# Shaping a nanobody for a DUF2199 domain-containing protein

How can a binder satisfy acidic side chains, which need polar partners when they leave water, while covering the aromatic and aliphatic surface beside them? This site on a DUF2199 domain-containing protein from Mucilaginibacter poses that problem.

Target sequence: MGAFNILKTEIPCINCNKLFPVEIQFKFGFKRQLKYQLYEKIIRTDGEDKGKGDIGAPNLPAVNVYGIAENAVCPYCSFFNPEEFDIRVEYDVLKKVNVMKDYQRYLSGNEGNYYEI

Starting nanobody: DVQLVESGGGLVHPGGSLRLSCAASGRTSSIRVMGWFRQAPGKDREFVAAIRWNSGRTYYADSVQGRFTISRDNDKNSVYLQMNSLKPEDTAVYYCAAAVRNLFKFDPDKFDYWGRGTQVTVSS

Predicted starting complex, target first:
């Protein structure tokens, strides 16, 4: 099974506007099912051979990282929210999450995991 | 459990069209992705197209982009594959598949349920 990391955050329901918790899966940095919150720095492998198994070069100025939620059902109104997200990462810090705007940008490379801004 | 039944396969001349259907039954509320795979004799099963159940976003293999269209019927728990401009290399058994988790990539090993397949033959 391919490993991924998890961003735990809240998003506003597009139907009722209430914030609800979501777990967003992504592949960036060291991918060992690590759990993150916003404003945390992506963990990377250390040492002389750094990053051979890591996704993305360290400390890129700004990237969007492909995020996907297993479940984005609002617990308050039962609305099925969008499941794909742009995770903004700047210098390896998880900055913000938005509903994915342009899936096509991910098709240009990096196995669809991220694109540089 | 989910059961998948394909239909609509057959023999067609090059340049022709076919429409495949896949009806899902059982615990269909658990489905997150449905897709089509194909397997030609002597080859590995390969991805053709997928649709995310909730968002409706569609994905295609490069070899079929622009010729094939995956769609779903919200009321019937069914997915369809419209295949236009068919070529001899499209000849294969086509399998409907479903996953109960959202997937990063549409590898056959990640799909939970499979239909029995329907033969598509494109021949002069």
């Amino acid at each position: 099974m391919g490993a991924f990391n998890i961003l735990k955050t809240e998003i506003p329901c597009i139907n009722c506007n209430k914030l609800f918790p979501v777990e967003i899966q992504f592949k960036f940095g060291f991918k060992r099912q690590l759990k993150y919150q916003l404003y945390e720095k992506i963990i990377r492998t250390d040492g002389e051979d750094k990053g051979k198994g890591d996704i993305g070069a360290p400390n890129l100025p700004a990237v969007n990282v492909y995020g996907i939620a297993e479940n984005a059902v609002c617990p308050y109104c039962s609305f099925f929210n969008p499941e794909e997200f742009d995770i903004r990462v700047e210098y390896d810090v998880l900055k913000k999450v938005n509903v994915m705007k342009d899936y096509q940008r991910y098709l240009s490379g990096n196995e669809g995991n991220y694109y540089e801004i | 459990d989910v059961q998948l039944v394909e239909s609509g396969g057959g023999l067609v001349h090059p340049g022709g069209s076919l429409r495949l259907s896949c009806a899902a039954s059982g615990r269909t509320s658990s489905i997150r992705v449905m897709g089509w795979f194909r397997q030609a004799p002597g080859k590995d099963r390969e991805f053709v197209a997928a649709i995310r159940w909730n968002s409706g976003r569609t994905y295609y293999a490069d070899s079929v982009q622009g010729r094939f269209t995956i769609s779903r019927d919200n009321d019937k728990n069914s997915v369809y594959l419209q295949m236009n401009s068919l070529k001899p290399e499209d000849t294969a058994v086509y399998y409907c598949a479903a996953a109960v988790r959202n997937l990063f990539k549409f590898d056959p090993d990640k799909f939970d349920y499979w239909g029995r397949g329907t033969q598509v033959t494109v021949s002069s």

All structures and binding outcomes here are computational estimates, and none has been measured. Numbering runs sequentially along each chain, not by an antibody scheme, and residues are the nanobody's unless assigned to the target. Each variant is built on and compared with the baseline, the best design so far.

## Phe104→Leu

Phe104 in CDR3 rests against target Phe4, Gln25, Phe26, Lys27, Tyr66 and Ile68. What happens with leucine here? Predicted affinity is essentially unchanged, and phenylalanine stays. Leucine reaches the same residues, suggesting that this patch does not require a ring.

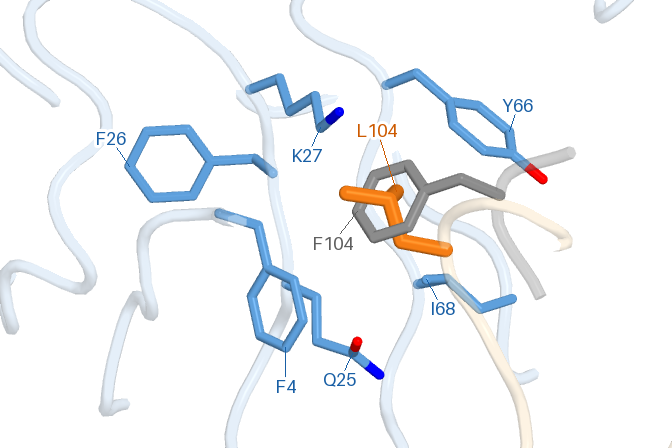
Phe104→Leu near target Phe4, Tyr66 and Ile68, with the old side chain gray, the new orange and target residues blue. Dashes in these pictures mark polar contacts in a single prediction; some don't hold up in repeat predictions, and the text doesn't count them.

## Arg32→Thr, Ser55→Phe and Tyr59→Gly

Arg32 in CDR1 grazes target Glu70. In CDR2, Ser55 grazes target Glu83, while Tyr59 hydrogen-bonds to target Glu84 and lies against target Tyr103. How does replacing all three fare? The variant is expected to be a far weaker binder and is dropped. It has no reliable pose, and losing the tyrosine is only one possible cause.

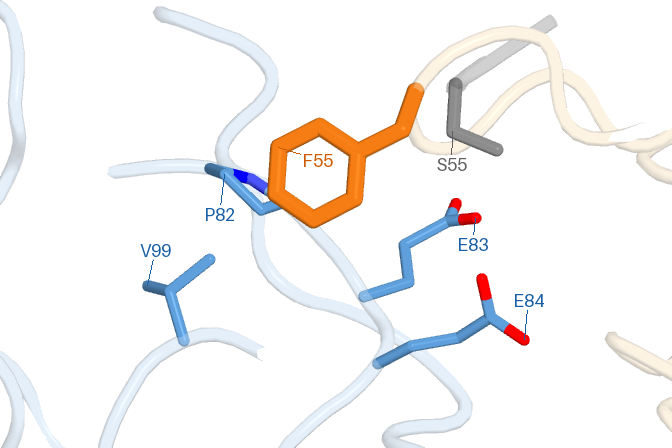
Ser55→Phe, overlaid on the baseline pose, near target Pro82 and Glu83.

## Arg32→Tyr and Phe104→Thr

What if Arg32, near target Glu70, gains a ring while Phe104, against target Tyr66 and Ile68, loses one? Predicted affinity decreases sharply, so neither is kept. No convincing pose emerges; threonine may be too small and polar for this patch, though its effect is not isolated.

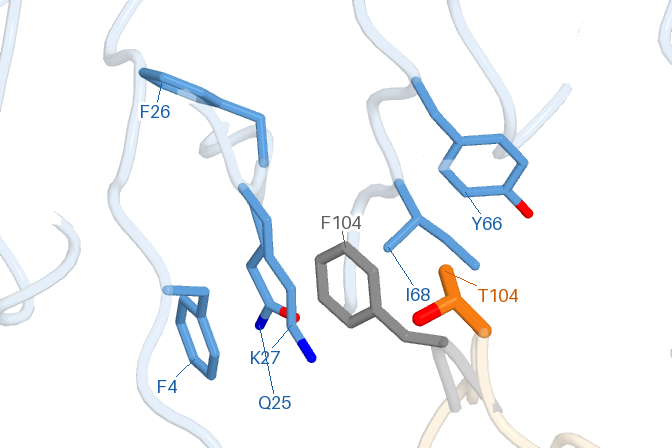
Phe104→Thr, overlaid on the baseline pose, near target Phe26, Tyr66 and Ile68.

## Asn54→Arg

Asn54 in CDR2 touches target Phe80 and hydrogen-bonds to target Glu83. Does arginine suit this spot? The substitution is predicted to diminish binding greatly and is set aside. The pose is uncertain, leaving no contacts to explain why.

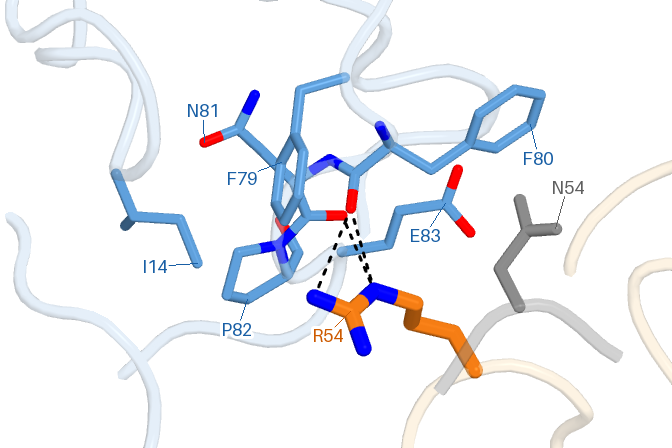
Asn54→Arg near target Phe80 and Glu83.

## Arg52→Gly, Arg57→Lys and Tyr59→Arg

In CDR2, Arg52 and Arg57 form salt bridges with target Glu84, and Tyr59 hydrogen-bonds to it. Can these charges be rearranged? The variant is predicted to bind much more weakly, and the baseline stands. It lacks a dependable pose, perhaps because geometry around the carboxylate matters as well as charge.

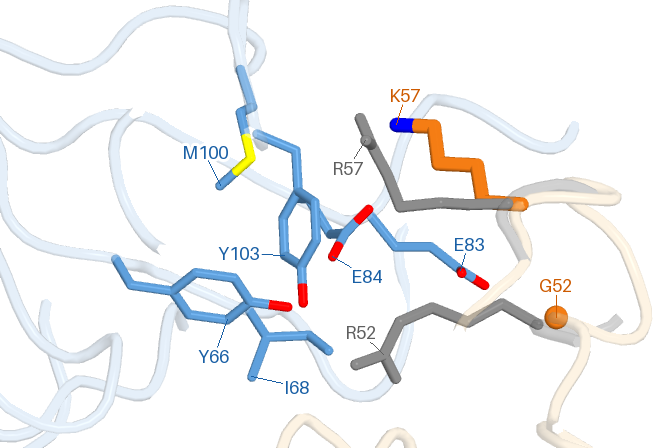
Arg57→Lys and Arg52→Gly, overlaid on the baseline pose, near target Tyr66 and Glu84.

## Asn54→Arg and Ser55→Phe

Asn54 and Ser55 both meet target Glu83. What does pairing arginine with phenylalanine do? Predicted affinity increases, and both enter the baseline.

Arg54 hydrogen-bonds to target Asn71 and touches target Phe80, while Phe55 covers target Asn81 and Pro82. Since Arg54 alone fares badly, Phe55 appears to make the difference, plausibly because aromatic rings sit well against proline.

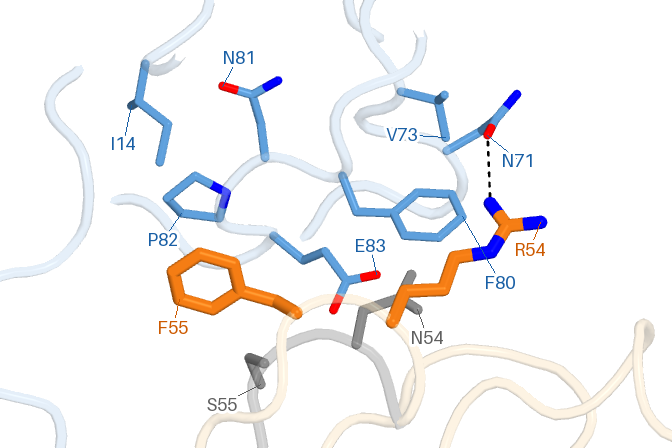
Asn54→Arg and Ser55→Phe near target Asn71, Phe80, Asn81 and Pro82.

## Lys105→Trp

Lys105 in CDR3 now hydrogen-bonds to the backbone of target Glu111. How does tryptophan compare? A much weaker binder is expected, so lysine stays. The placement is unreliable; perhaps this version of the loop cannot accommodate the bulky ring.

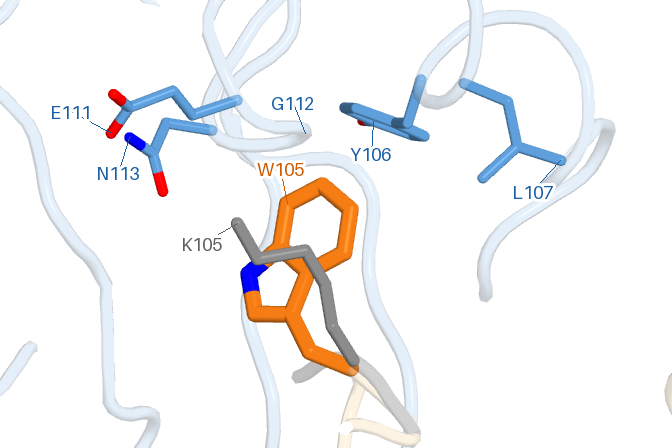
Lys105→Trp, overlaid on the baseline pose, near target Leu107 and Glu111.

## Leu103→Ile

Leu103 in CDR3 only brushes target Tyr66 and Ile68. Does switching to its isomer matter? Predicted affinity decreases steeply, and leucine is retained. The same faint contacts persist and do not explain the loss.

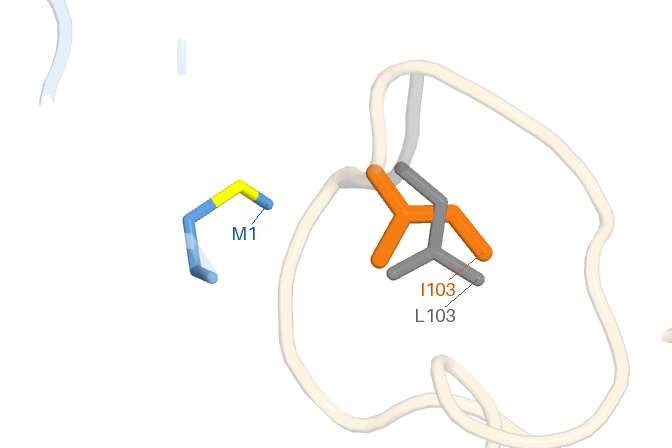
Leu103→Ile with target Met1.

## Lys110→Glu

Lys110 in CDR3 has no lasting contact with the target. What does reversing its charge do? It is predicted to boost binding and is carried forward.

Glu110 finds no stable partner either, so the effect is probably indirect. Arg101 now meets target Met1 and Phe104 gains target Phe4, while Arg54 and Lys105 lose their hydrogen bonds.

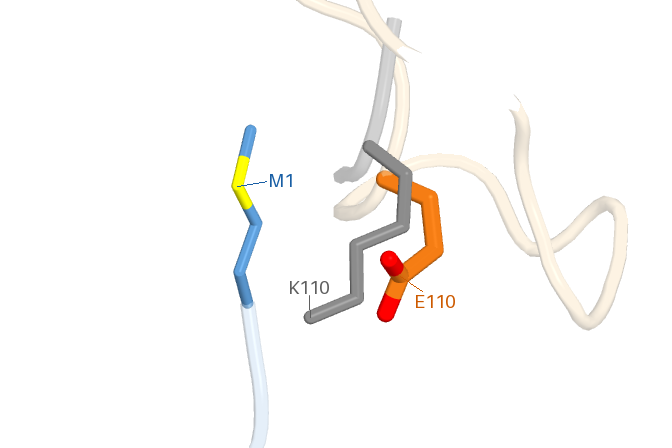
Lys110→Glu with target Met1.

## Arg57→Gln, Leu103→Ile and Lys105→Trp

Arg57 pairs with target Glu84, Leu103 brushes target Ile68, and Lys105 lacks a regular partner. What comes of changing them together? The variant is predicted to bind far more weakly and is discarded. Trp105 reaches target Tyr66 and Leu107, but the pose shifts and Gln57 cannot form the salt bridge, either of which may contribute.

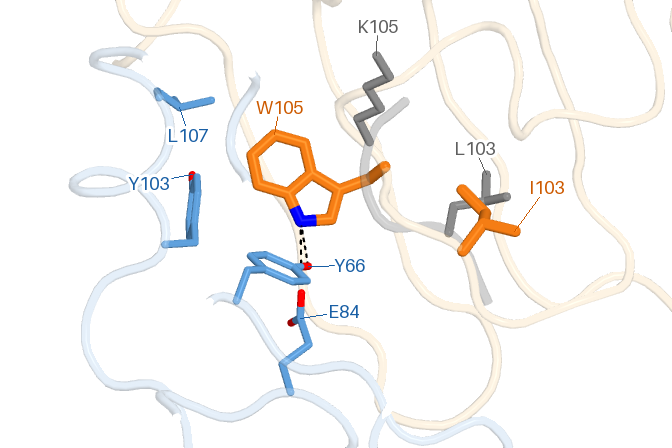
Lys105→Trp and Leu103→Ile near target Tyr66 and Leu107.

## Arg54→Asp and Arg57→Phe

Arg54 leans on target Phe80, and Arg57 bridges to target Glu84. Can an acid and a ring take their places? The pair is predicted to diminish binding severely, so both arginines remain. No clear pose results, possibly because a more negative CDR2 repels the target's glutamates.

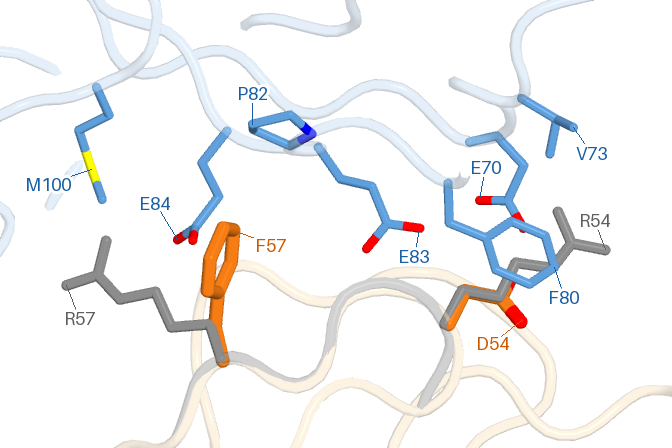
Arg57→Phe and Arg54→Asp, overlaid on the baseline pose, near target Phe80, Glu83 and Glu84.

## Leu103→Ile, Lys105→Trp and Asp107→Pro

Leu103 skims target Ile68, while Lys105 and Asp107 make no persistent contact. How does this CDR3 combination fare? It is expected to be a stronger binder and becomes the baseline.

Trp105 nestles among target Tyr66, Tyr103, Tyr106, Leu107 and Gly112, hydrogen-bonding to that glycine's backbone. Arg57 gains a hydrogen bond to the backbone of target Met100, and the backbone of framework Tyr60 gains one to target Tyr103. Pro107 has no steady partner but may stiffen the loop so that the tryptophan fits, although no substitution can be credited alone.

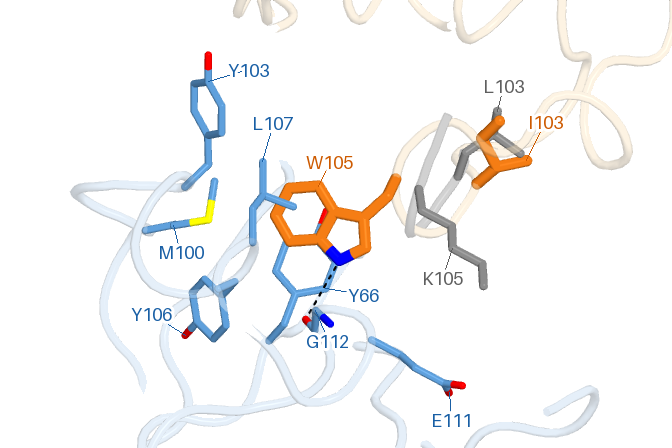
Lys105→Trp and Leu103→Ile near target Tyr66, Tyr103, Tyr106 and Gly112.

## Phe55→Leu, Tyr59→Trp and Phe104→Leu

Phe55 covers target Pro82, Tyr59 bonds to target Glu84, and Phe104 occupies the patch around target Ile68. Can they be resized? Predicted affinity decreases greatly, leaving the baseline unchanged. The pose is unresolved, but the earlier tolerance of Leu104 casts suspicion on the other two.

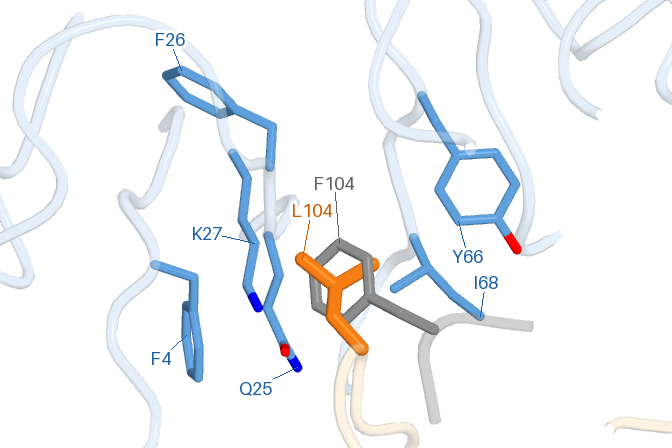
Phe104→Leu near target Phe4, Tyr66 and Ile68.

## Tyr59→Leu and Phe104→Met

Tyr59 contacts target Glu84 and Tyr103, and Phe104 contacts target Tyr66 and its neighbors. Will nonaromatic side chains serve? This variant is predicted to bind much more weakly and is not kept. It has no trustworthy pose; leucine's missing hydroxyl or methionine's flexibility could be responsible.

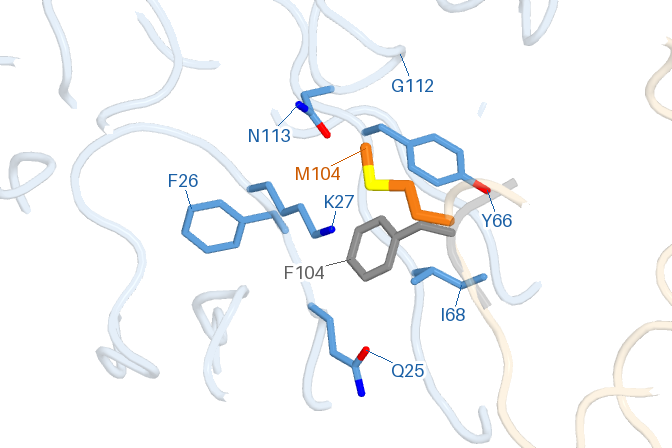
Phe104→Met near target Lys27, Tyr66 and Ile68.

## Arg32→Phe and Tyr59→Leu

Arg32 by now forms salt bridges with target Glu70 and Glu83, while Tyr59 bonds to target Glu84. What if both become hydrophobic? A far weaker binder is expected, and the baseline holds. The placement is doubtful, plausibly because those acids lose polar partners.

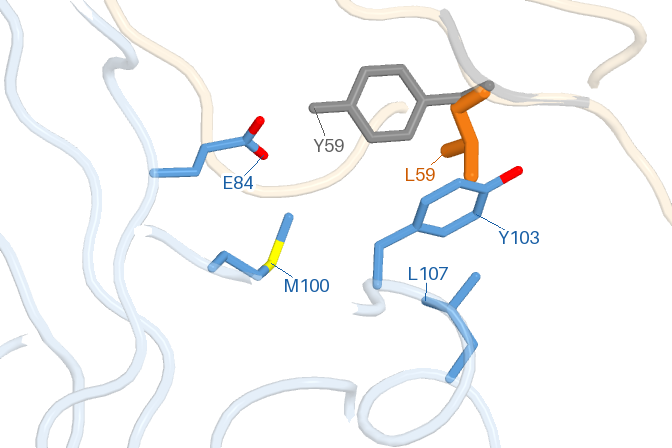
Tyr59→Leu, overlaid on the baseline pose, near target Glu84 and Tyr103.

## Arg57→Ser

Arg57 engages target Glu84 and Met100. What does shortening it to serine do? Predicted affinity stays about level, and arginine is kept. Ser57 hardly reaches the glutamate, while Phe55 gains contact with target Ile14. Arg52 and Tyr59 may be enough to satisfy the acid.

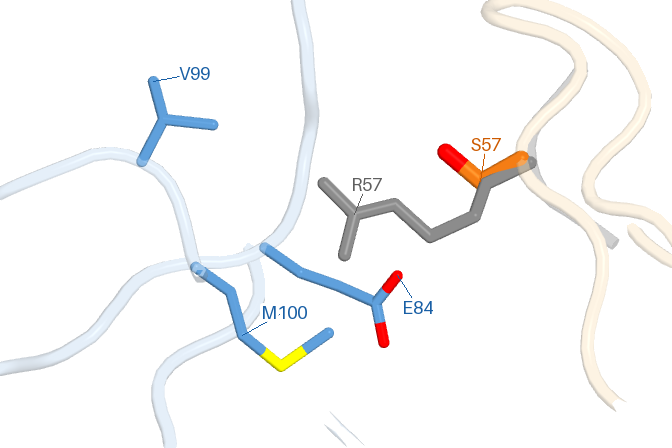
Arg57→Ser near target Glu84, Val99 and Met100.

## Arg54→Ser, Arg101→Ala and Phe104→Met

Arg54 touches target Phe80, Arg101 in CDR3 grazes target Glu70, and Phe104 spans the patch around target Ile68. How do serine, alanine and methionine compare? They are predicted to diminish binding sharply and are dropped. Ser54 and Ala101 keep the old contacts, but Met104 retains only target Tyr66, making lost packing a likely contributor.

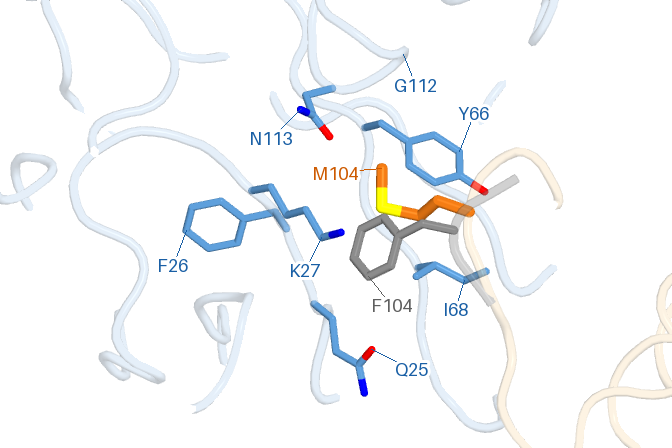
Phe104→Met near target Phe26, Tyr66 and Ile68.

## Phe55→Met, Trp105→His and Pro107→Asp

Phe55 covers target Asn81 and Pro82, Trp105 lies among the target's tyrosines, and Pro107 has no steady contact. What follows from replacing them? Predicted affinity decreases steeply, so the baseline stays.

Met55 preserves its contacts. His105 hydrogen-bonds to target Asn113 and the backbone of target Glu111 but leaves the tyrosines, suggesting that these bonds cannot replace broad nonpolar packing. Losing the proline may also matter.

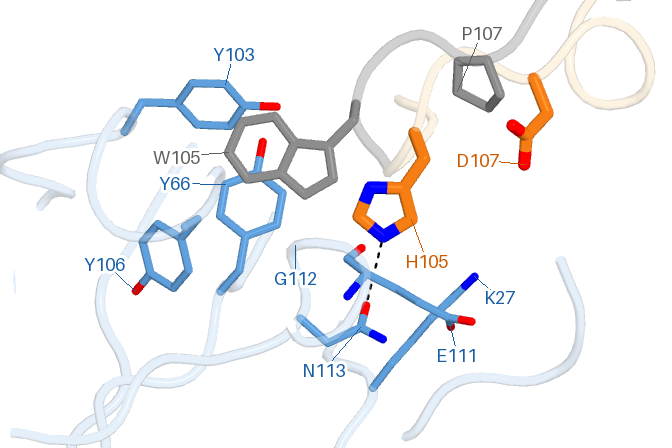
Trp105→His and Pro107→Asp near target Tyr66, Glu111, Gly112 and Asn113.

## What this target wants

The best design combines Asn54→Arg, Ser55→Phe, Leu103→Ile, Lys105→Trp, Asp107→Pro and Lys110→Glu, and is predicted to bind far more tightly than the starting nanobody.

Final sequence: DVQLVESGGGLVHPGGSLRLSCAASGRTSSIRVMGWFRQAPGKDREFVAAIRWRFGRTYYADSVQGRFTISRDNDKNSVYLQMNSLKPEDTAVYYCAAAVRNIFWFPPDEFDYWGRGTQVTVSS

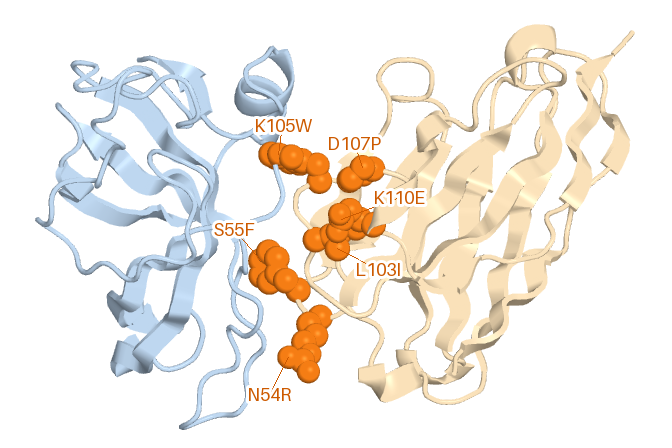
The final complex, with the target pale blue, the nanobody pale orange and substituted side chains as orange spheres.

The predictions favor polar partners for the acids: Arg32 and Asn102 at target Glu70 and Glu83, and Arg52 and Tyr59 at target Glu84. Position 57 tolerates serine. They also favor large hydrophobic side chains nearby: Phe55 on target Pro82, phenylalanine or possibly leucine at 104, and Trp105 among the target's tyrosines.

Context matters, since Arg54 is favored only alongside Phe55, and Trp105 only with Ile103 and Pro107. Glu110 is favored without any steady contact. The predictions argue against adopting Arg54, Ile103 or Trp105 alone, and against combinations that replace Tyr59, make CDR2 more acidic, or reduce packing at 104 and 105.